Designing a nanobody against a TfoX C-terminal domain protein

The target was a TfoX C-terminal domain-containing protein from Catenulispora, or possibly one domain of it. Its sequence was: MSSTETVTLIQNAVNIGPVLTQRLRDVGVTTLDEVRERGAIEVWQLIAHTAEGNECAHMLLALEGALRGQRWTSIPRSERDALLVEVGLKDASELRAPKKR

The site was mostly helical, with glutamates and arginines set among hydrophobic side chains. The binder was a nanobody, numbered here sequentially along its chain, and it began as: AVQLQASGGGFVQPGGSLRLSCAASGFDKPFYVMGWFRQAPGKEREFVSAITKFNLFQYYADSVKGRFTISRDNSKNTVYLQMNSLRAEDTATYYCAAGNRFVLGDAGGYDYWGQGTQVTVSS

A model of the two together, with the target as the first chain:
Amino acid sequence: MSSTETVTLIQNAVNIGPVLTQRLRDVGVTTLDEVRERGAIEVWQLIAHTAEGNECAHMLLALEGALRGQRWTSIPRSERDALLVEVGLKDASELRAPKKR
Amino acid sequence: AVQLQASGGGFVQPGGSLRLSCAASGFDKPFYVMGWFRQAPGKEREFVSAITKFNLFQYYADSVKGRFTISRDNSKNTVYLQMNSLRAEDTATYYCAAGNRFVLGDAGGYDYWGQGTQVTVSS
């Protein structure tokens, strides 16, 4: 007996408002599973040109948070920083050893 | 289907070294994060180390910093853990894990898991 997976439309995912929904639709991303298959960084790369500065960084964090099912502000600071360094939006010199809570 | 195959465990004296490896198959691209967790009998699974895909940044639990070194080979979709200065408390089953969410120390964030390899450090 197989179970049917629930499809989560991207507009219904955590962190994903109307503007980001449309940007994702414009590049053919309409479900959360499509983001999960590619990962947040690769999906973000498709739409990064649509935003600048802090908005561009927030789009990446929003996508990562959506994959986690949580608001992006709830992602631990160390992991947010590591993600931004991974894509070149933050210098590696700004990373410190992970802090205890 | 994605499969992770961990190997390199064994029996070692305190102060000794082991090198674990974990090869992923069934996925065409390197994972965003690969890592190691461990679980001793009667204890909860705990984070050991993780490494990222693009910049190869290395993350460690405090208990293993300075003694363990994680590395990866993206062309082989393989992660390694060099374990030096082993102690009795390092005895555990070591599990490799991988995923495309950018989660470092939370086991729940990894989508794929290996079967584990036993490391036993006998005093």

All structures and binding outcomes described here were computed, not measured in an assay. Each design was made from the running best, initially the starting nanobody, and compared with it.

The first design put leucine in place of Phe57, a CDR2 residue that rested against the target's Val85, Ala92 and Leu95. Predicted affinity went down. The variant could not be placed on the target with confidence, so its contacts offered no explanation, and the change was dropped.

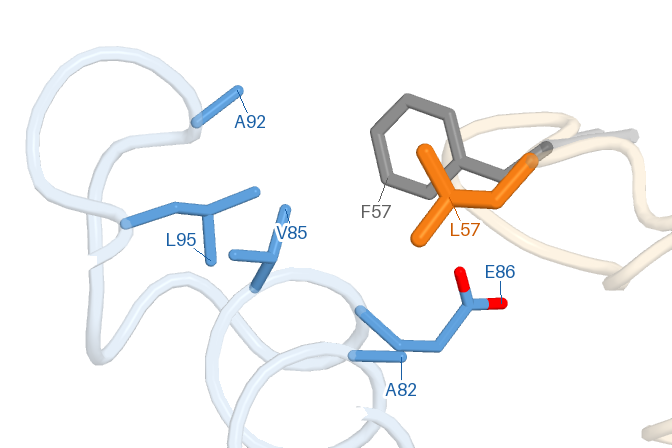
Leucine in place of Phe57 near target Ala82, Val85, Ala92 and Leu95, with the old side chain gray, the new one orange and target residues blue. These views use one predicted model apiece and draw its polar contacts as dashes; the discussion ignores those that don't recur across predictions.

The next design had lysine in place of Phe31, a CDR1 residue with no steady target contact. According to the prediction, this likely diminished binding. No reliable complex emerged. The ring may have helped to shape its loop, as a residue can do without touching the target.

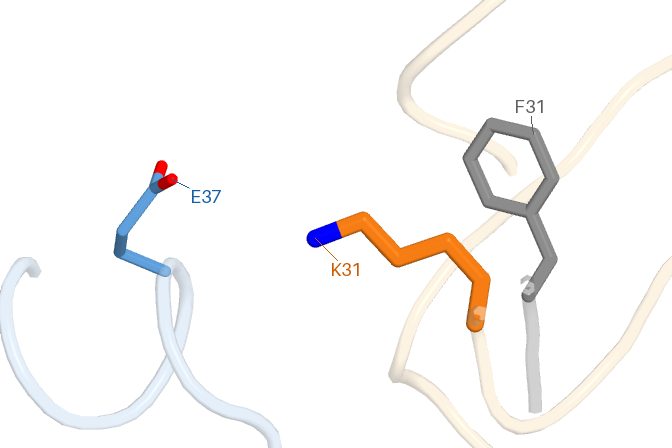
Lysine in place of Phe31, shown with target Glu37.

Arginine was then tried in place of Tyr32 in CDR1. The tyrosine lay against target Gly39, Ile41 and Glu42 and hydrogen-bonded to the backbone of Arg38 and Glu42. With arginine, engagement was expected to be impaired. The binding geometry became uncertain. A positive charge might seem suited to a nearby glutamate, but a flexible arginine probably could not reproduce the fit of a flat ring against backbone.

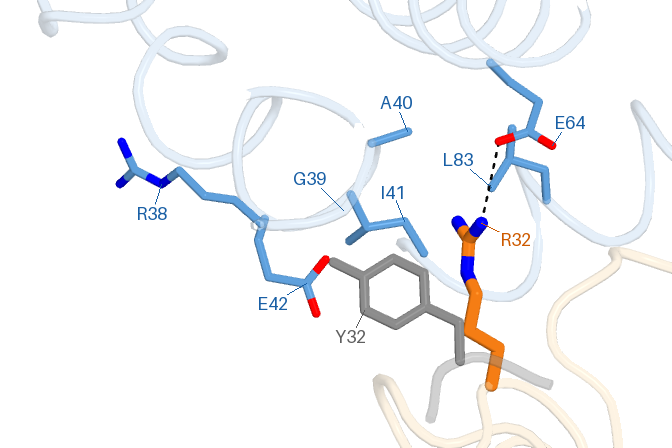
Arginine in place of Tyr32, beside the target stretch from Arg38 to Glu42.

In CDR3, alanine was put in place of Phe102. This residue sat among target Glu64, Ala82, Leu83 and Glu86, while its backbone hydrogen-bonded to Glu64 and Arg68. The variant was modelled as binding the target worse. It had no dependable placement, plausibly because a methyl group left most of the ring's space empty.

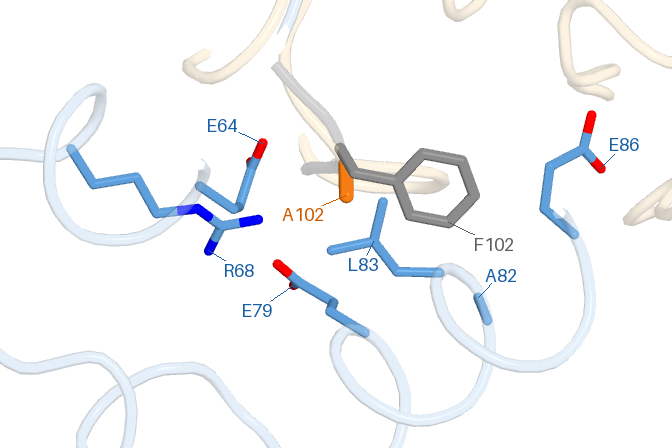
Alanine in place of Phe102, among target Glu64, Ala82, Leu83 and Glu86.

Another design combined lysine in place of Phe31, which lacked a steady partner, with leucine in place of Arg101, a CDR3 residue that leaned on target Leu67. The computed verdict was an impaired binder. No trustworthy contacts could be read, and since the lysine had already fared worse alone, the leucine's own effect remained unknown.

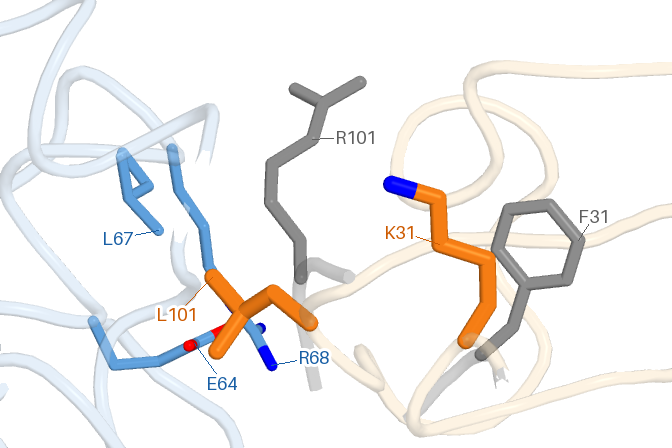
The variant with leucine in place of Arg101 and lysine in place of Phe31, laid onto the earlier design's pose near target Glu64, Leu67 and Arg68.

Arginine in place of Asn100 was next paired with leucine in place of Phe102, both in CDR3. The asparagine only grazed target Arg36, Glu37, Gly39, Ala40 and Leu67, whereas the phenylalanine filled the space beside Ala82 and Leu83. Predicted affinity fell. The complex was too uncertain to interpret, and either change could have been responsible.

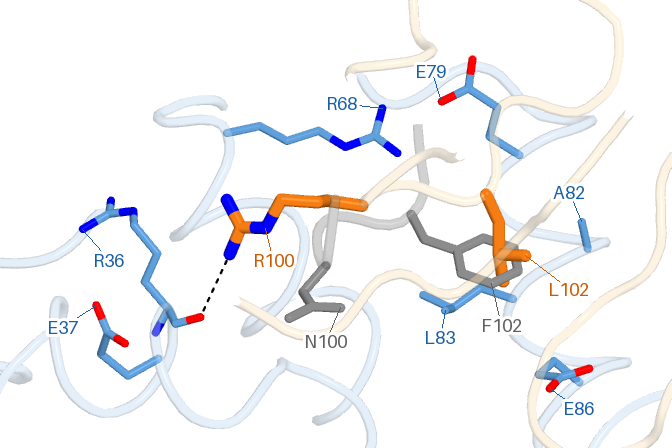
Arginine in place of Asn100 and leucine in place of Phe102, with target Arg36, Glu37, Ala82 and Leu83.

Leucine in place of Phe102 was also tried with phenylalanine in place of Lys29. This altered both the ring beside target Leu83 and a CDR1 salt bridge to target Glu42. The calculations suggested that the pair likely diminished binding. Again no convincing arrangement was found, and the two effects could not be separated. The starting nanobody remained the running best.

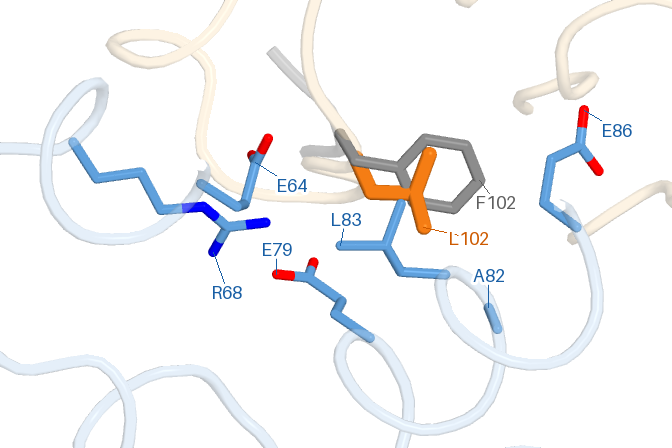
Leucine in place of Phe102, laid onto the earlier design's pose among target Glu64, Ala82, Leu83 and Glu86.

The following design had arginine in place of Lys53 in CDR2 and tyrosine in place of Val103 in CDR3. The lysine formed a salt bridge with target Glu42 and bonded through its backbone to Glu86, while the valine touched target Arg68. With both changes, engagement was expected to be greatly enhanced, and this became the running best.

Arg53 kept the salt bridge but not the backbone bond, and Tyr103 lay against target Arg68. Elsewhere, binder Tyr32 gained a hydrogen bond to the backbone of target Gly39, and binder Thr52 came to rest on target Glu86. An aromatic ring offers an arginine a broad face, which may have helped, although this design could not divide the credit between its changes.

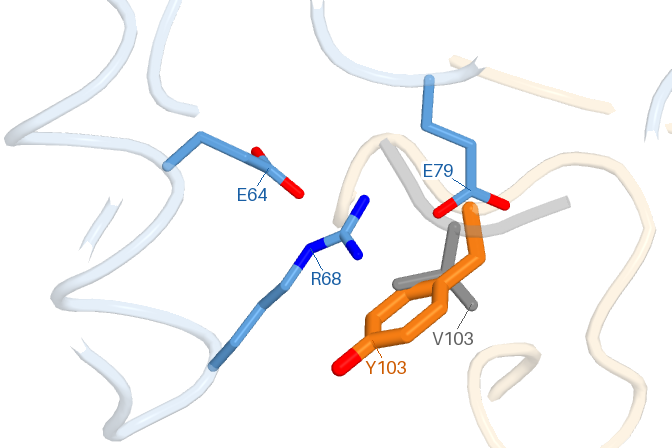
Tyrosine in place of Val103, with target Glu64, Arg68 and Glu79.

On this background, leucine was again put in place of Phe57, which now touched target Val85, Glu86 and Ala92. The variant was modelled as binding better, and the change was carried forward. Leu57 settled against target Ala82, Val85 and Leu95, an aliphatic patch that plausibly suited a branched side chain, and binder Asn55 gained contact with Val85. The improvement came although binder Arg53 lost its salt bridge and Tyr32 lost both its bond to target Gly39 and its packing against Glu42. The same change had fared worse in the starting nanobody, so its value evidently depended on the rest of the binder.

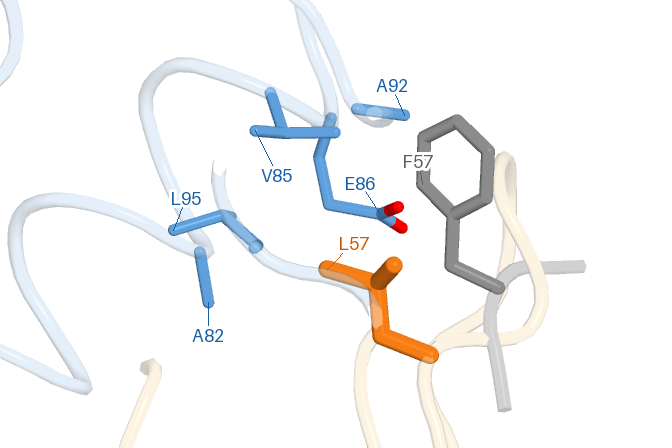
Leucine in place of Phe57, with target Ala82, Val85, Glu86, Ala92 and Leu95.

Next came threonine in place of Tyr32 and histidine in place of Leu104. The tyrosine covered target Gly39 and Ile41 and bonded to the neighboring backbone; the CDR3 leucine held target Glu79 through packing and a backbone hydrogen bond. The computed verdict was a much poorer binder. Thr32 scarcely reached Ile41, and His104 had no steady partner. Binder Arg53 regained its salt bridge, but this apparently could not offset the loss of contacts in two loops, whose separate costs were unknown.

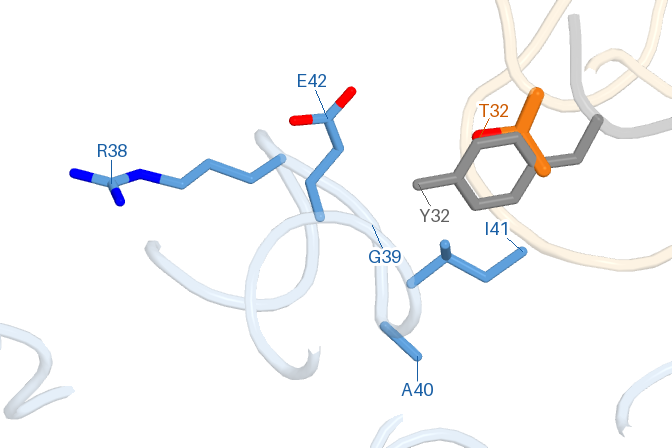
Threonine in place of Tyr32, beside target Arg38, Gly39, Ala40, Ile41 and Glu42.

In CDR2, threonine in place of Phe54 was combined with methionine in place of Asn55. The phenylalanine lay on target Ile41 and Glu86, the asparagine touched Val85, and both bonded to Glu86 through their backbones. Predicted affinity dropped. Thr54 kept its hold on Glu86 and added a hydrogen bond, but no longer reached Ile41, while Met55 made no lasting contact. Binder Lys29 also lost its salt bridge, and the bonds of Tyr32 rearranged. The new polar contacts probably did not repay these losses, though neither change was tested alone.

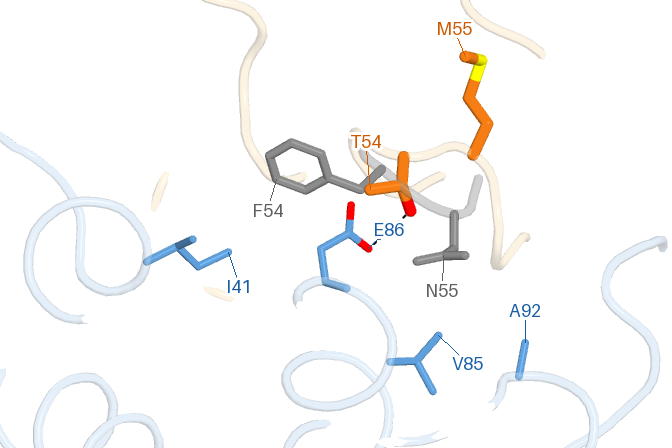
Threonine in place of Phe54 and methionine in place of Asn55, with target Ile41, Val85 and Glu86.

Isoleucine was then put in place of Tyr103, the ring against target Arg68. By the prediction, this likely diminished binding. Isoleucine still touched Arg68, so the contacts alone did not explain the result. A branched aliphatic group may simply have matched the flat guanidinium less well than a ring did.

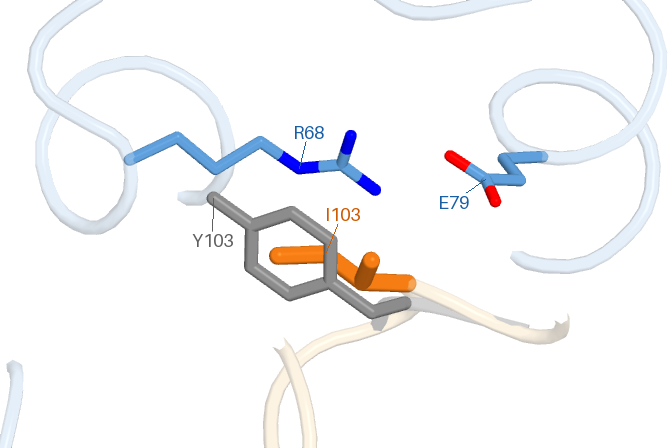
Isoleucine in place of Tyr103, with target Arg68 and Glu79.

Another design placed asparagine at the same contact with target Arg68, in place of Tyr103. With this change, engagement was expected to be severely impaired. Asn103 both touched the arginine and hydrogen-bonded to it, while binder Phe102 lost its packing against target Glu64. Taken with the isoleucine result, this suggested that a broad surface mattered more here than an added hydrogen bond. Tyrosine stayed.

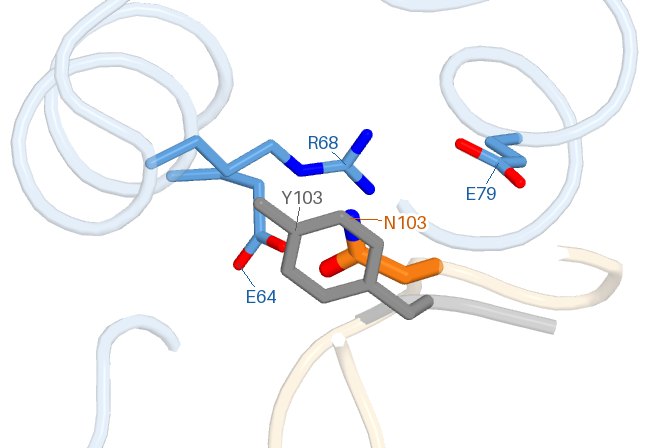
Asparagine in place of Tyr103, with target Glu64, Arg68 and Glu79.

Phenylalanine in place of Lys29 was now tried alone. In the running best, the lysine lay along target Glu42 and formed a salt bridge with it. The variant was modelled as binding far worse. It could not be positioned reliably, but a likely cause was the loss of charge pairing, which a neutral ring could not supply.

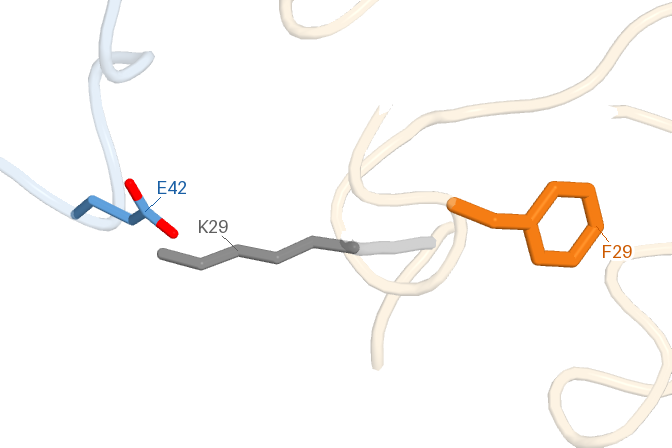
Phenylalanine in place of Lys29, laid onto the earlier design's pose beside target Glu42.

Glutamine was put in place of Asn55, which touched target Val85 and bonded through its backbone to Glu86. The computed verdict was an improved binder, and it became the running best. Gln55 kept the backbone bond and shifted its packing to Glu86. In CDR1, Lys29 gained a hydrogen bond to the backbone of target Arg38, and Tyr32 gained one to target Glu42. The longer amide may have let both loops seat better. Length alone seemed insufficient, since methionine had found no steady contact here, albeit alongside another change.

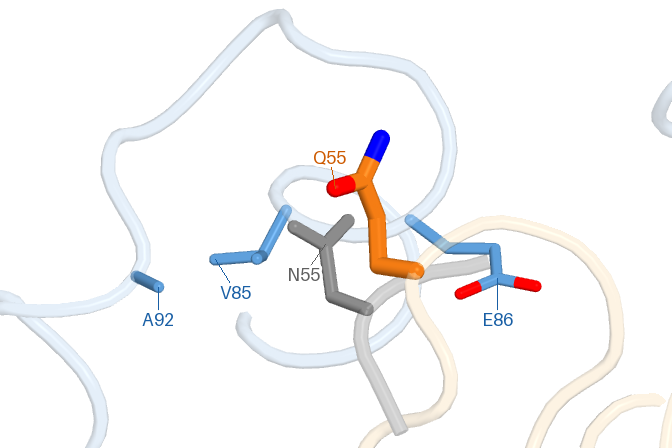
Glutamine in place of Asn55, with target Val85, Glu86 and Ala92.

Isoleucine was tried in place of Phe102, which still sat among target Glu64, Ala82, Leu83 and Glu86. Predicted affinity went down, and phenylalanine was kept. Ile102 preserved the backbone bonds to target Glu64 and Arg68, but its side chain reached only Leu83, and the newly gained CDR1 bonds disappeared. As the alanine design had suggested, this space seemed to need the breadth of the ring.

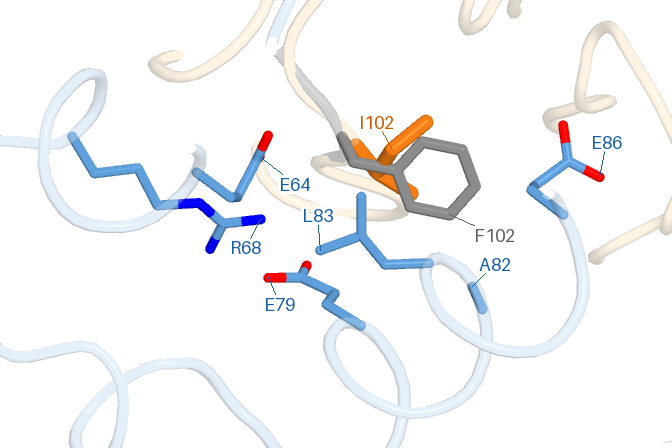
Isoleucine in place of Phe102, among target Glu64, Arg68, Ala82, Leu83 and Glu86.

The best design overall carried arginine in place of Lys53, glutamine in place of Asn55, leucine in place of Phe57 and tyrosine in place of Val103. It was predicted to bind far better than the start, with a confidently modelled interface. Its sequence was: AVQLQASGGGFVQPGGSLRLSCAASGFDKPFYVMGWFRQAPGKEREFVSAITRFQLLQYYADSVKGRFTISRDNSKNTVYLQMNSLRAEDTATYYCAAGNRFYLGDAGGYDYWGQGTQVTVSS

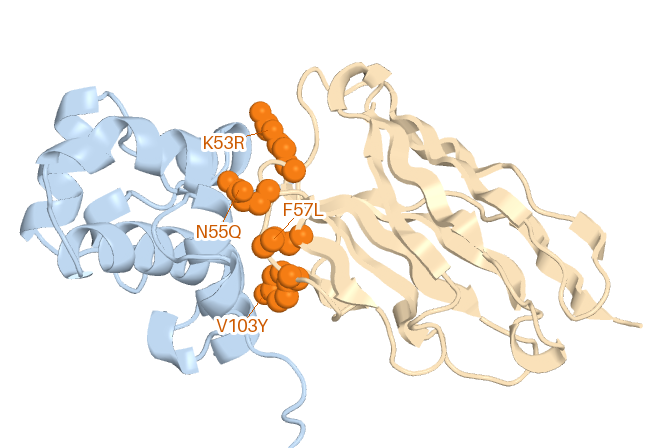
The whole final complex, with the target pale blue, the binder pale orange and the side chains that differ from the start as orange spheres.

The predictions favored a binder that engaged this target with all three loops. In CDR1, they favored a positive Lys29 against target Glu42, and Tyr32 to cover target Gly39 and Ile41 while bonding to nearby backbone. In CDR2, residues 52 to 55 gathered around target Glu86, largely through backbone hydrogen bonds, with Phe54 reaching target Ile41 and glutamine preferred at 55. Leu57 suited the hydrophobic patch around target Val85, but only once Arg53 and Tyr103 were present. In CDR3, the preference was for aromatic rings, Phe102 beside target Ala82 and Leu83 and Tyr103 against target Arg68, flanked by Arg101 on target Leu67 and Leu104 on target Glu79. The predictions argued against removing the charge at 29, placing lysine at 31, or giving up the rings at 32, 102 and 103, even for a side chain that offered a complementary charge or a new hydrogen bond.